# Design review: a minibinder for Microbacteriaceae glutaminase

The target was glutaminase from Microbacteriaceae, possibly a single domain of it.

Target sequence: MEDAVRRAQTLLDHAAARLRAAGVRDEALGEYVEPRAVLGIRREPTIRSLGRVWRVGALLLGSSSETAGGVWATGQITRVTDPGRQQFVSVSAEVRRAYRAAAAKGHFAAGDTVNHGAVPIPLDDSLVGADGVLAVVDGEPVVRWSPTSGTAVPLEDYLRDRVALLVDPPIGATD

Starting binder sequence: PKVEIKELEYDEENDRLKVNIFLDFEDEGQRIIKDFKFFIGEYDLKLGDRIIKLAQEVEKNPDEEKIKQLYRLILYIILVR

Predicted starting complex, target first:
Amino acid sequence: MEDAVRRAQTLLDHAAARLRAAGVRDEALGEYVEPRAVLGIRREPTIRSLGRVWRVGALLLGSSSETAGGVWATGQITRVTDPGRQQFVSVSAEVRRAYRAAAAKGHFAAGDTVNHGAVPIPLDDSLVGADGVLAVVDGEPVVRWSPTSGTAVPLEDYLRDRVALLVDPPIGATD
Amino acid sequence: PKVEIKELEYDEENDRLKVNIFLDFEDEGQRIIKDFKFFIGEYDLKLGDRIIKLAQEVEKNPDEEKIKQLYRLILYIILVR
Repeated sequence: MEDAVRRAQTLLDHAAARLRAAGVRDEALGEYVEPRAVLGIRREPTIRSLGRVWRVGALLLGSSSETAGGVWATGQITRVTDPGRQQFVSVSAEVRRAYRAAAAKGHFAAGDTVNHGAVPIPLDDSLVGADGVLAVVDGEPVVRWSPTSGTAVPLEDYLRDRVALLVDPPIGATD
Repeated sequence: PKVEIKELEYDEENDRLKVNIFLDFEDEGQRIIKDFKFFIGEYDLKLGDRIIKLAQEVEKNPDEEKIKQLYRLILYIILVR
């Protein structure tokens, strides 16, 4: 295992420890499940809980026993609320309504935030030269938080700035 | 000091609010000039509403401390959310 990969793991573990010590509110991690039709009867999609995570911008860090030590690239974010009246104004609006309906059928608290479609990031040598959100470039762990800008920032700086905001948010940010 | 809401439009295709807010203010002797472009999704409606209302307030009646608060909230939604 390259030294930079080990450093990335240490940085992520320290960030998770800081978030846990400060009691930062976590969010649900879930899997969108579209069951197969049985005897020609369609079954409604749901979101199955996989545990809890802290959302740190483009990264999710495991916060519960089920997710501990895990890291994901963010996917879709759905709030647990009434799915609302069907209005098919666009394909993307219909997809988001379907996500809300699936979240409502899951076993989540009302008002919770569910992260789903997230992609696990293995913390191993595959990070070297990777083109994803978390990578090792020139011996340094970096985060690419915007696919359009191509901007990569050191993982240490990325975590420091965002964890600080999560631990001590500006007045009005979380209430 | 100056705040200008350059754009505030609902993006129906992606079900999000498209926002462009310009800030020009001084913080601890340093002039900060930022032209923020970001989106507010449905999962951030409460924070988004607070940002927009504060921006509208300080656009009309500039106040250094409130503009600094607006700046911090925008950074929070962009960086963390």

All structures and effects described here were computationally predicted, and none was measured in a binding experiment.

## Step 1: E13Y and L47N

The binder substitutions E13Y, in a loop, and L47N, in the first helix, were predicted to diminish binding relative to the starting design, which remained the reference (the best design so far). Position 13 exchanged a backbone hydrogen bond with target R96 for bonds with S90 and S92. N47 bonded to the target's T174 backbone but gave up leucine's contact with A173. Binder R50 also lost its salt bridge to target D175.

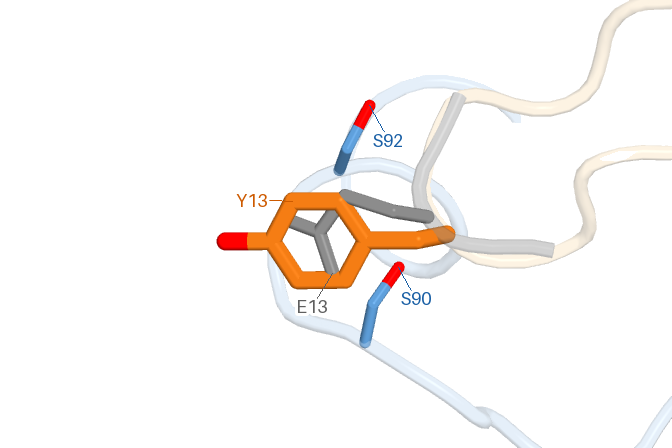
E13Y near target S90 and S92, with the old side chain in gray, the new one in orange and target residues in blue. In every panel, a dashed line is a polar contact in that particular model; the text follows the consensus of the predictions, so the two can differ.

## Step 2: E12M and L79V

With E12M in the same loop and L79V in the second helix, the modelled interface deteriorated. M12 found target V89. V79 still touched target R162 and L165 but lacked leucine's backbone hydrogen bond with R162. The binder shifted, and its R81 lost a salt bridge to target E27.

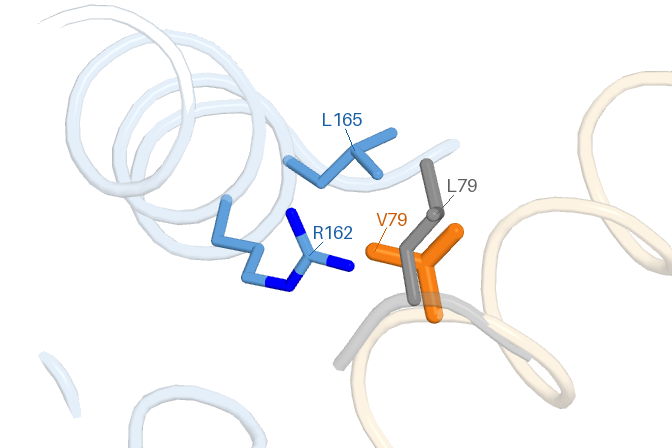
L79V beside target R162 and L165.

## Step 3: N14S and Y76M

Combining N14S, in the loop, with Y76M, in the second helix, was computed to be unfavorable. S14 gained a backbone hydrogen bond with target R96. However, Y76 had spanned target L165, P169, P170 and A173, whereas methionine held only L165, suggesting that a flexible chain covered this nonpolar patch less well than a ring.

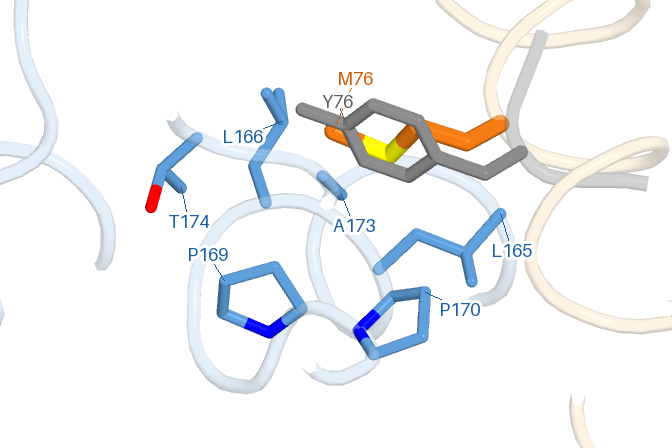
Y76M among target L165, P169, P170 and A173.

## Step 4: L73Y and L79V

L73Y and L79V, both in the second helix, were predicted to diminish binding sharply. The complex could not be placed reliably, so the new contacts were unknown. L73 had rested against target P170 and A173. Since L79V had appeared in the milder loss of step 2, crowding by tyrosine was a plausible but untested explanation.

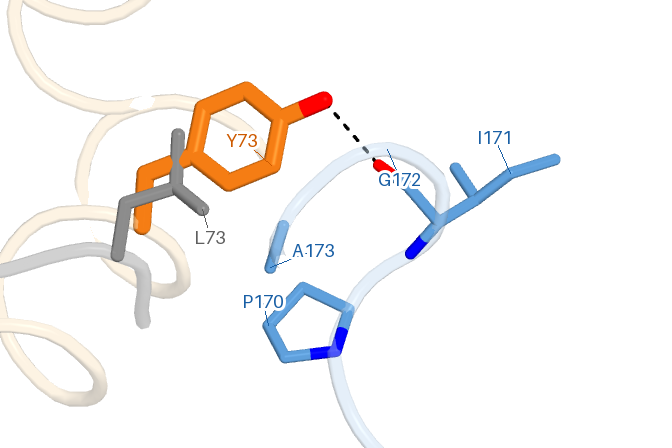
L73Y beside target P170 through A173.

## Step 5: R81L

On its own, R81L at the binder's C-terminus was computed to be unfavorable. Arginine had formed a salt bridge with target E27 and a backbone hydrogen bond with R55, while leucine only grazed R55. Those polar interactions apparently outweighed any repulsion between the two arginines.

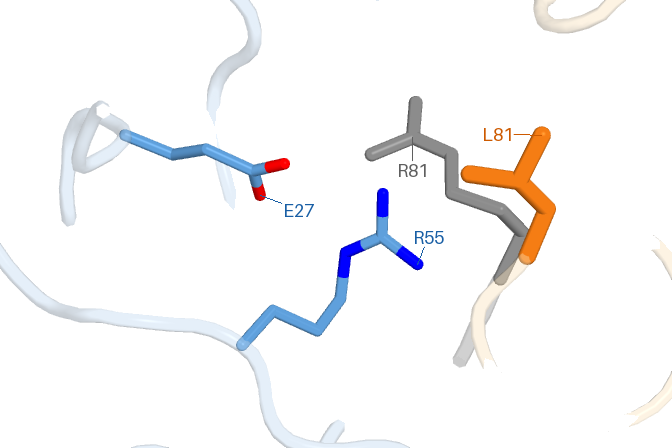
R81L near target E27 and R55.

## Step 6: Y76E and L79Y

The modelled interface deteriorated severely under the second-helix substitutions Y76E and L79Y. No dependable binding mode emerged. Glutamate may have brought charge onto the target's nonpolar patch around L165 and P170, and tyrosine may have been too large beside R162.

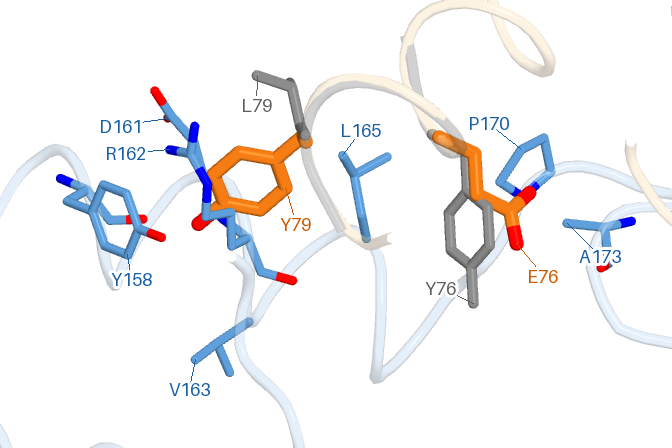
L79Y and Y76E, laid onto the earlier design's pose, near target R162, L165, P170 and A173.

## Step 7: L47Y and Y76F

Introducing L47Y in the first helix and Y76F in the second was predicted to diminish binding. Y47 kept contact with target A173 and added a hydrogen bond to its backbone. F76 retained most of tyrosine's partners but lost target P169, and binder Q69 lost its bond to the target's I171 backbone. Keeping a ring at 76 was not enough in this pairing.

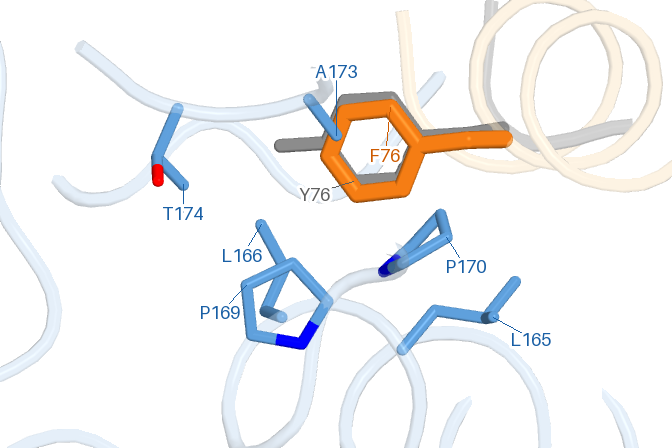
Y76F among target L165, P169, P170 and A173.

## Step 8: Y76V

Y76V alone made the modelled interface deteriorate. Valine touched target P170 and A173 but no longer reached L165 or P169, and the salt bridge from binder R81 to target E27 disappeared. Despite new contacts elsewhere, the patch seemed to need tyrosine's reach.

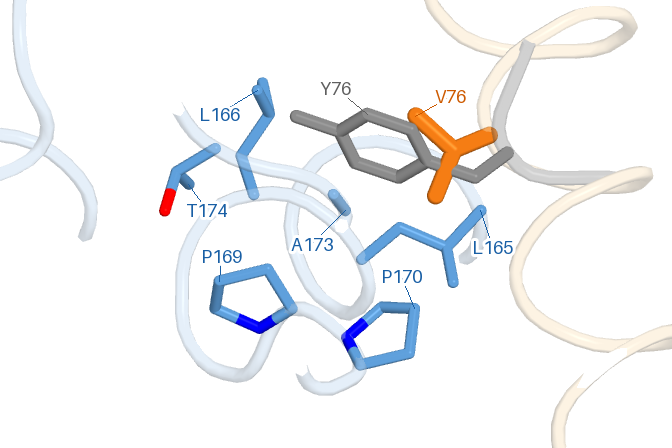
Y76V with target L165, P169, P170 and A173.

## Step 9: Y43F and V80T

Y43F, in a loop, and V80T, at the end of the second helix, were together predicted to boost binding, and this design became the reference. Y43 had touched only target I77, whereas F43 extended along that strand to T78 and R79, making a backbone hydrogen bond with R79. Threonine, similar in shape to valine, preserved contact with target L165 and L166. Binder D15 loosened from target R96. Neither substitution could be credited separately.

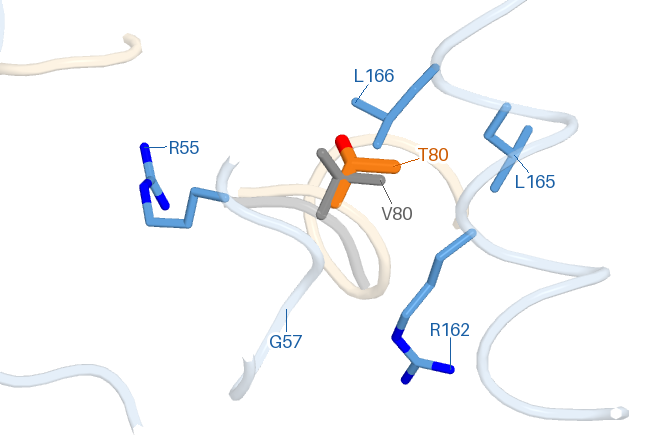
V80T near target R162, L165 and L166.

## Step 10: L73F and R81W

The pair L73F and R81W was computed to be strongly unfavorable. F73 added target I171 and G172 to leucine's partners, P170 and A173. W81 lay against target R55 without arginine's backbone hydrogen bond. The added contacts did not explain so large a loss, though both rings may have been too bulky.

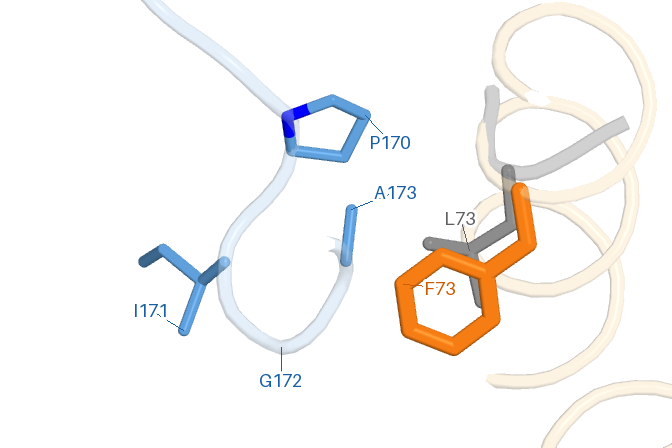
L73F against target P170 through A173.

## Step 11: D15E and L17K

The modelled interface improved with D15E and L17K, both in the binder's second strand, and both were carried into the new reference. D15 had by then only brushed target R96, while the longer glutamate lay against it and restored a salt bridge. Position 17 had no consistent target contact before or after. E15 was thus the likelier contributor, although it was not tested alone.

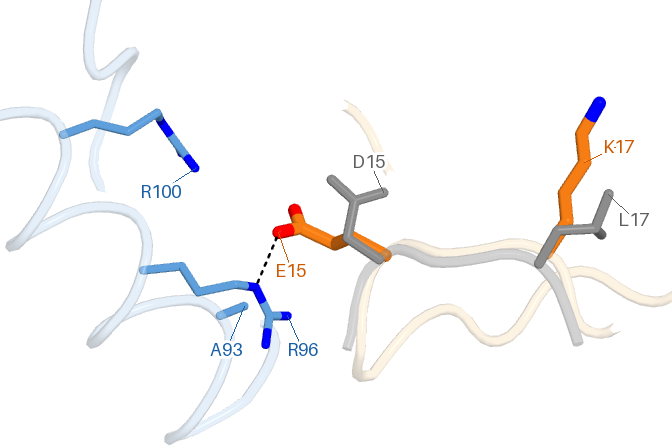
D15E and L17K with target A93, R96 and R100.

## Step 12: F43H and R81S

Substituting F43H and R81S was predicted to diminish binding. Histidine kept target I77 but lost T78 and R79. Serine, short and uncharged, gave up the salt bridge to target E27 and the backbone bond with R55, echoing step 5. Binder T80 picked up a backbone bond with R55 but left L165.

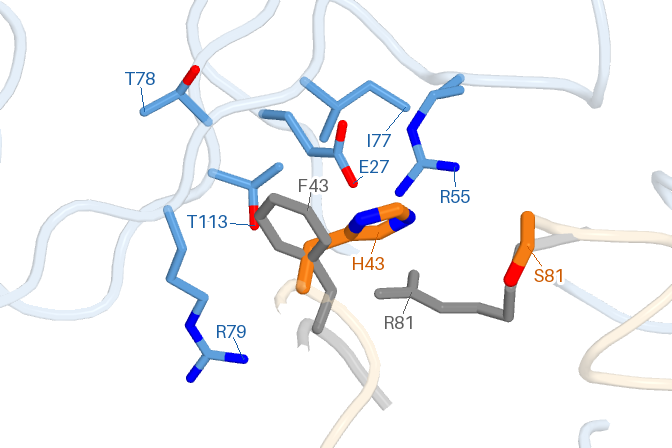
F43H and R81S with target E27, R55 and I77 through R79.

## Step 13: Q69H

Q69H, in the second helix, was computed to be favorable and gave the next reference. Histidine maintained glutamine's hydrogen bond to the target's I171 backbone and also nestled against that residue. A compact ring able to do both probably suited this loop, even though binder L47 lost contact with target A173.

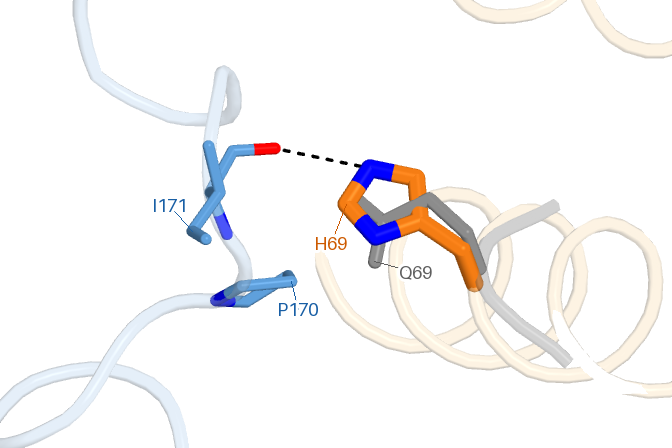
Q69H beside target P170 and I171.

## Step 14: R72E and T80V

When R72E and the reversion T80V were made in the second helix, the modelled interface deteriorated. E72 still touched target P170 but lost arginine's hydrogen bond to the D168 backbone, and its negative charge may have been unwelcome near that aspartate. V80 met the same target leucines as threonine, while binder H69 lost its close fit against I171.

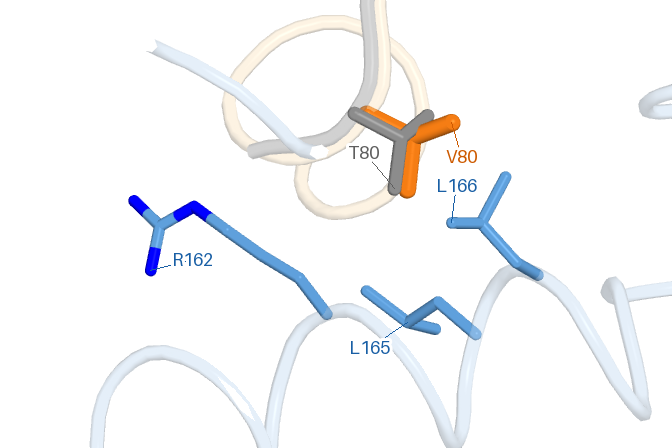
T80V near target R162, L165 and L166.

## Step 15: Y76I and T80W

A large drop in binding was predicted for Y76I with T80W, and the binder's placement became too uncertain to interpret. Isoleucine presumably shared valine's limited reach at 76, while tryptophan may have overfilled the space threonine had occupied beside target L165 and L166.

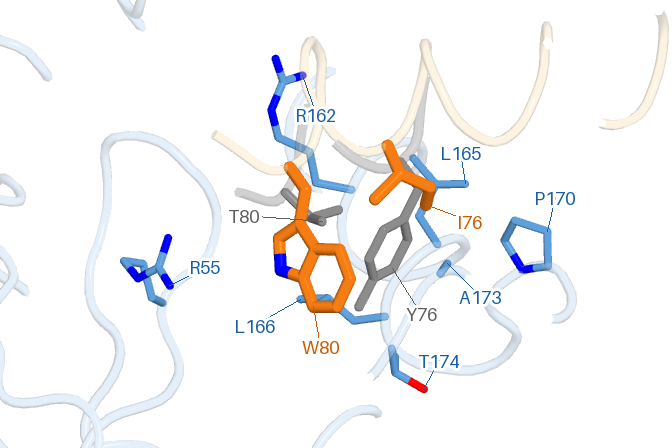
Y76I and T80W with target L165, L166, P170 and A173.

## Step 16: R50W and L79M

R50W, in the first helix, and L79M, in the second, were computed to be unfavorable. R50 had hydrogen-bonded to the target's G172 backbone and formed a salt bridge with D175, whereas tryptophan merely skimmed I171 and G172. M79 reproduced leucine's contacts with target R162 and L165, making the lost arginine the more likely cause.

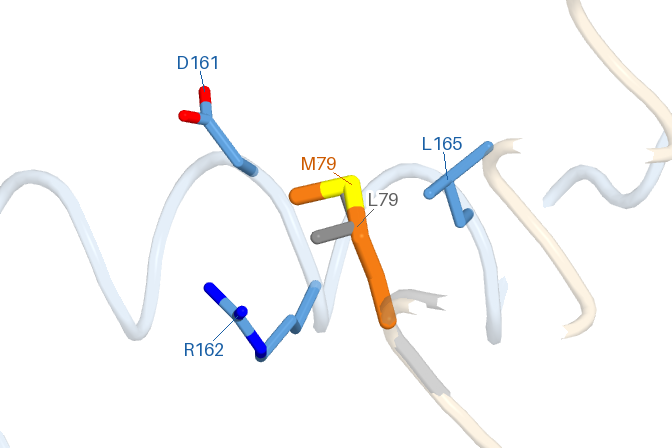
L79M near target D161, R162 and L165.

## Step 17: H69W and R81I

H69W combined with R81I caused the modelled interface to deteriorate markedly. W69 retained both of histidine's interactions with target I171, but I81 lost the salt bridge to target E27 and the backbone bond with R55. This fitted the earlier replacements of R81, although the contacts alone did not account for the size of the loss.

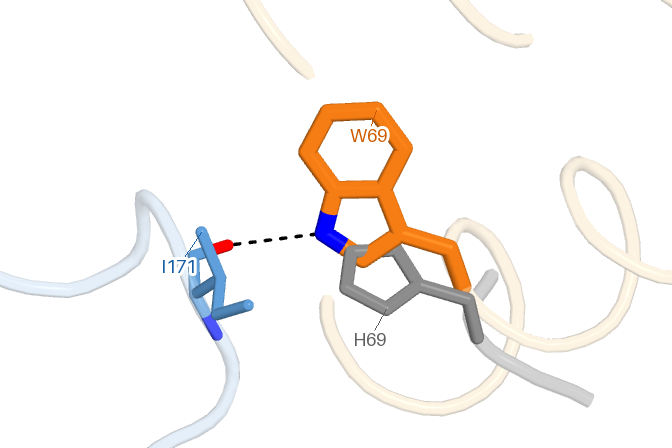
H69W beside target I171.

## Step 18: F43E

F43E was predicted to leave binding essentially unchanged, and the reference kept F43. Glutamate touched target I77 and R79 but lost T78 and the backbone bond with R79. Its negative charge near that arginine may have compensated, and a ring appeared dispensable here.

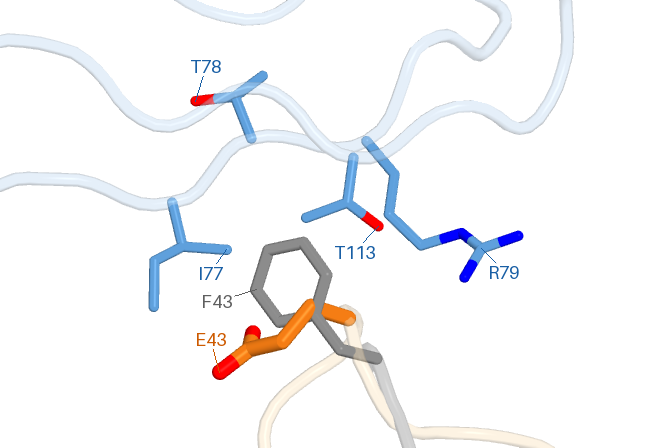
F43E along target I77, T78 and R79.

## The final design and what the target favored

The best design, from step 13, carried D15E, L17K, Y43F, Q69H and V80T. It had a confidently modelled interface and was predicted to bind far better than the start.

Final binder sequence: PKVEIKELEYDEENERKKVNIFLDFEDEGQRIIKDFKFFIGEFDLKLGDRIIKLAQEVEKNPDEEKIKHLYRLILYIILTR

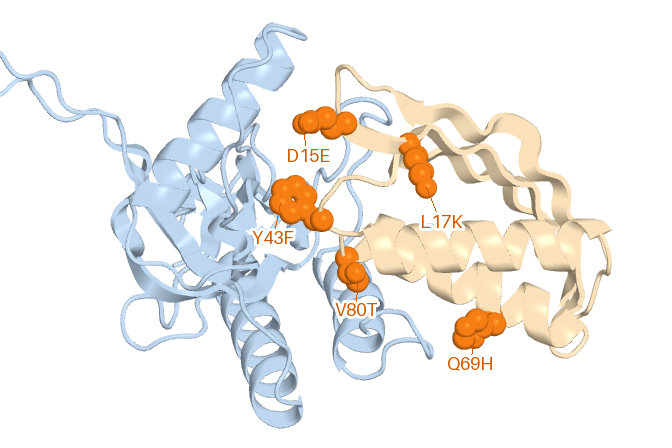
The final complex, with the target in pale blue, the binder in pale orange and side chains that differ from the start as orange spheres.

The predictions favored a binder whose second helix covered the target's nonpolar surface at L165, L166, P169, P170 and A173. That meant tyrosine at binder position 76, leucine at 73 and 79, and a small side chain such as threonine at 80. Histidine at 69 supplied both a hydrogen bond and a close fit to target I171.

Around this core, the favored design paired binder E15 with target R96, and binder R50, R72 and R81 with target D175, the D168 backbone and E27, respectively. Position 43 accepted phenylalanine or glutamate along the target's I77 to R79 strand.

The predictions argued most directly against shortening Y76 or giving up the charge of R81. Designs with an aromatic ring at 73, 79 or 80, or without arginine at 50 or 72, were also disfavored, though those substitutions were only tested in pairs.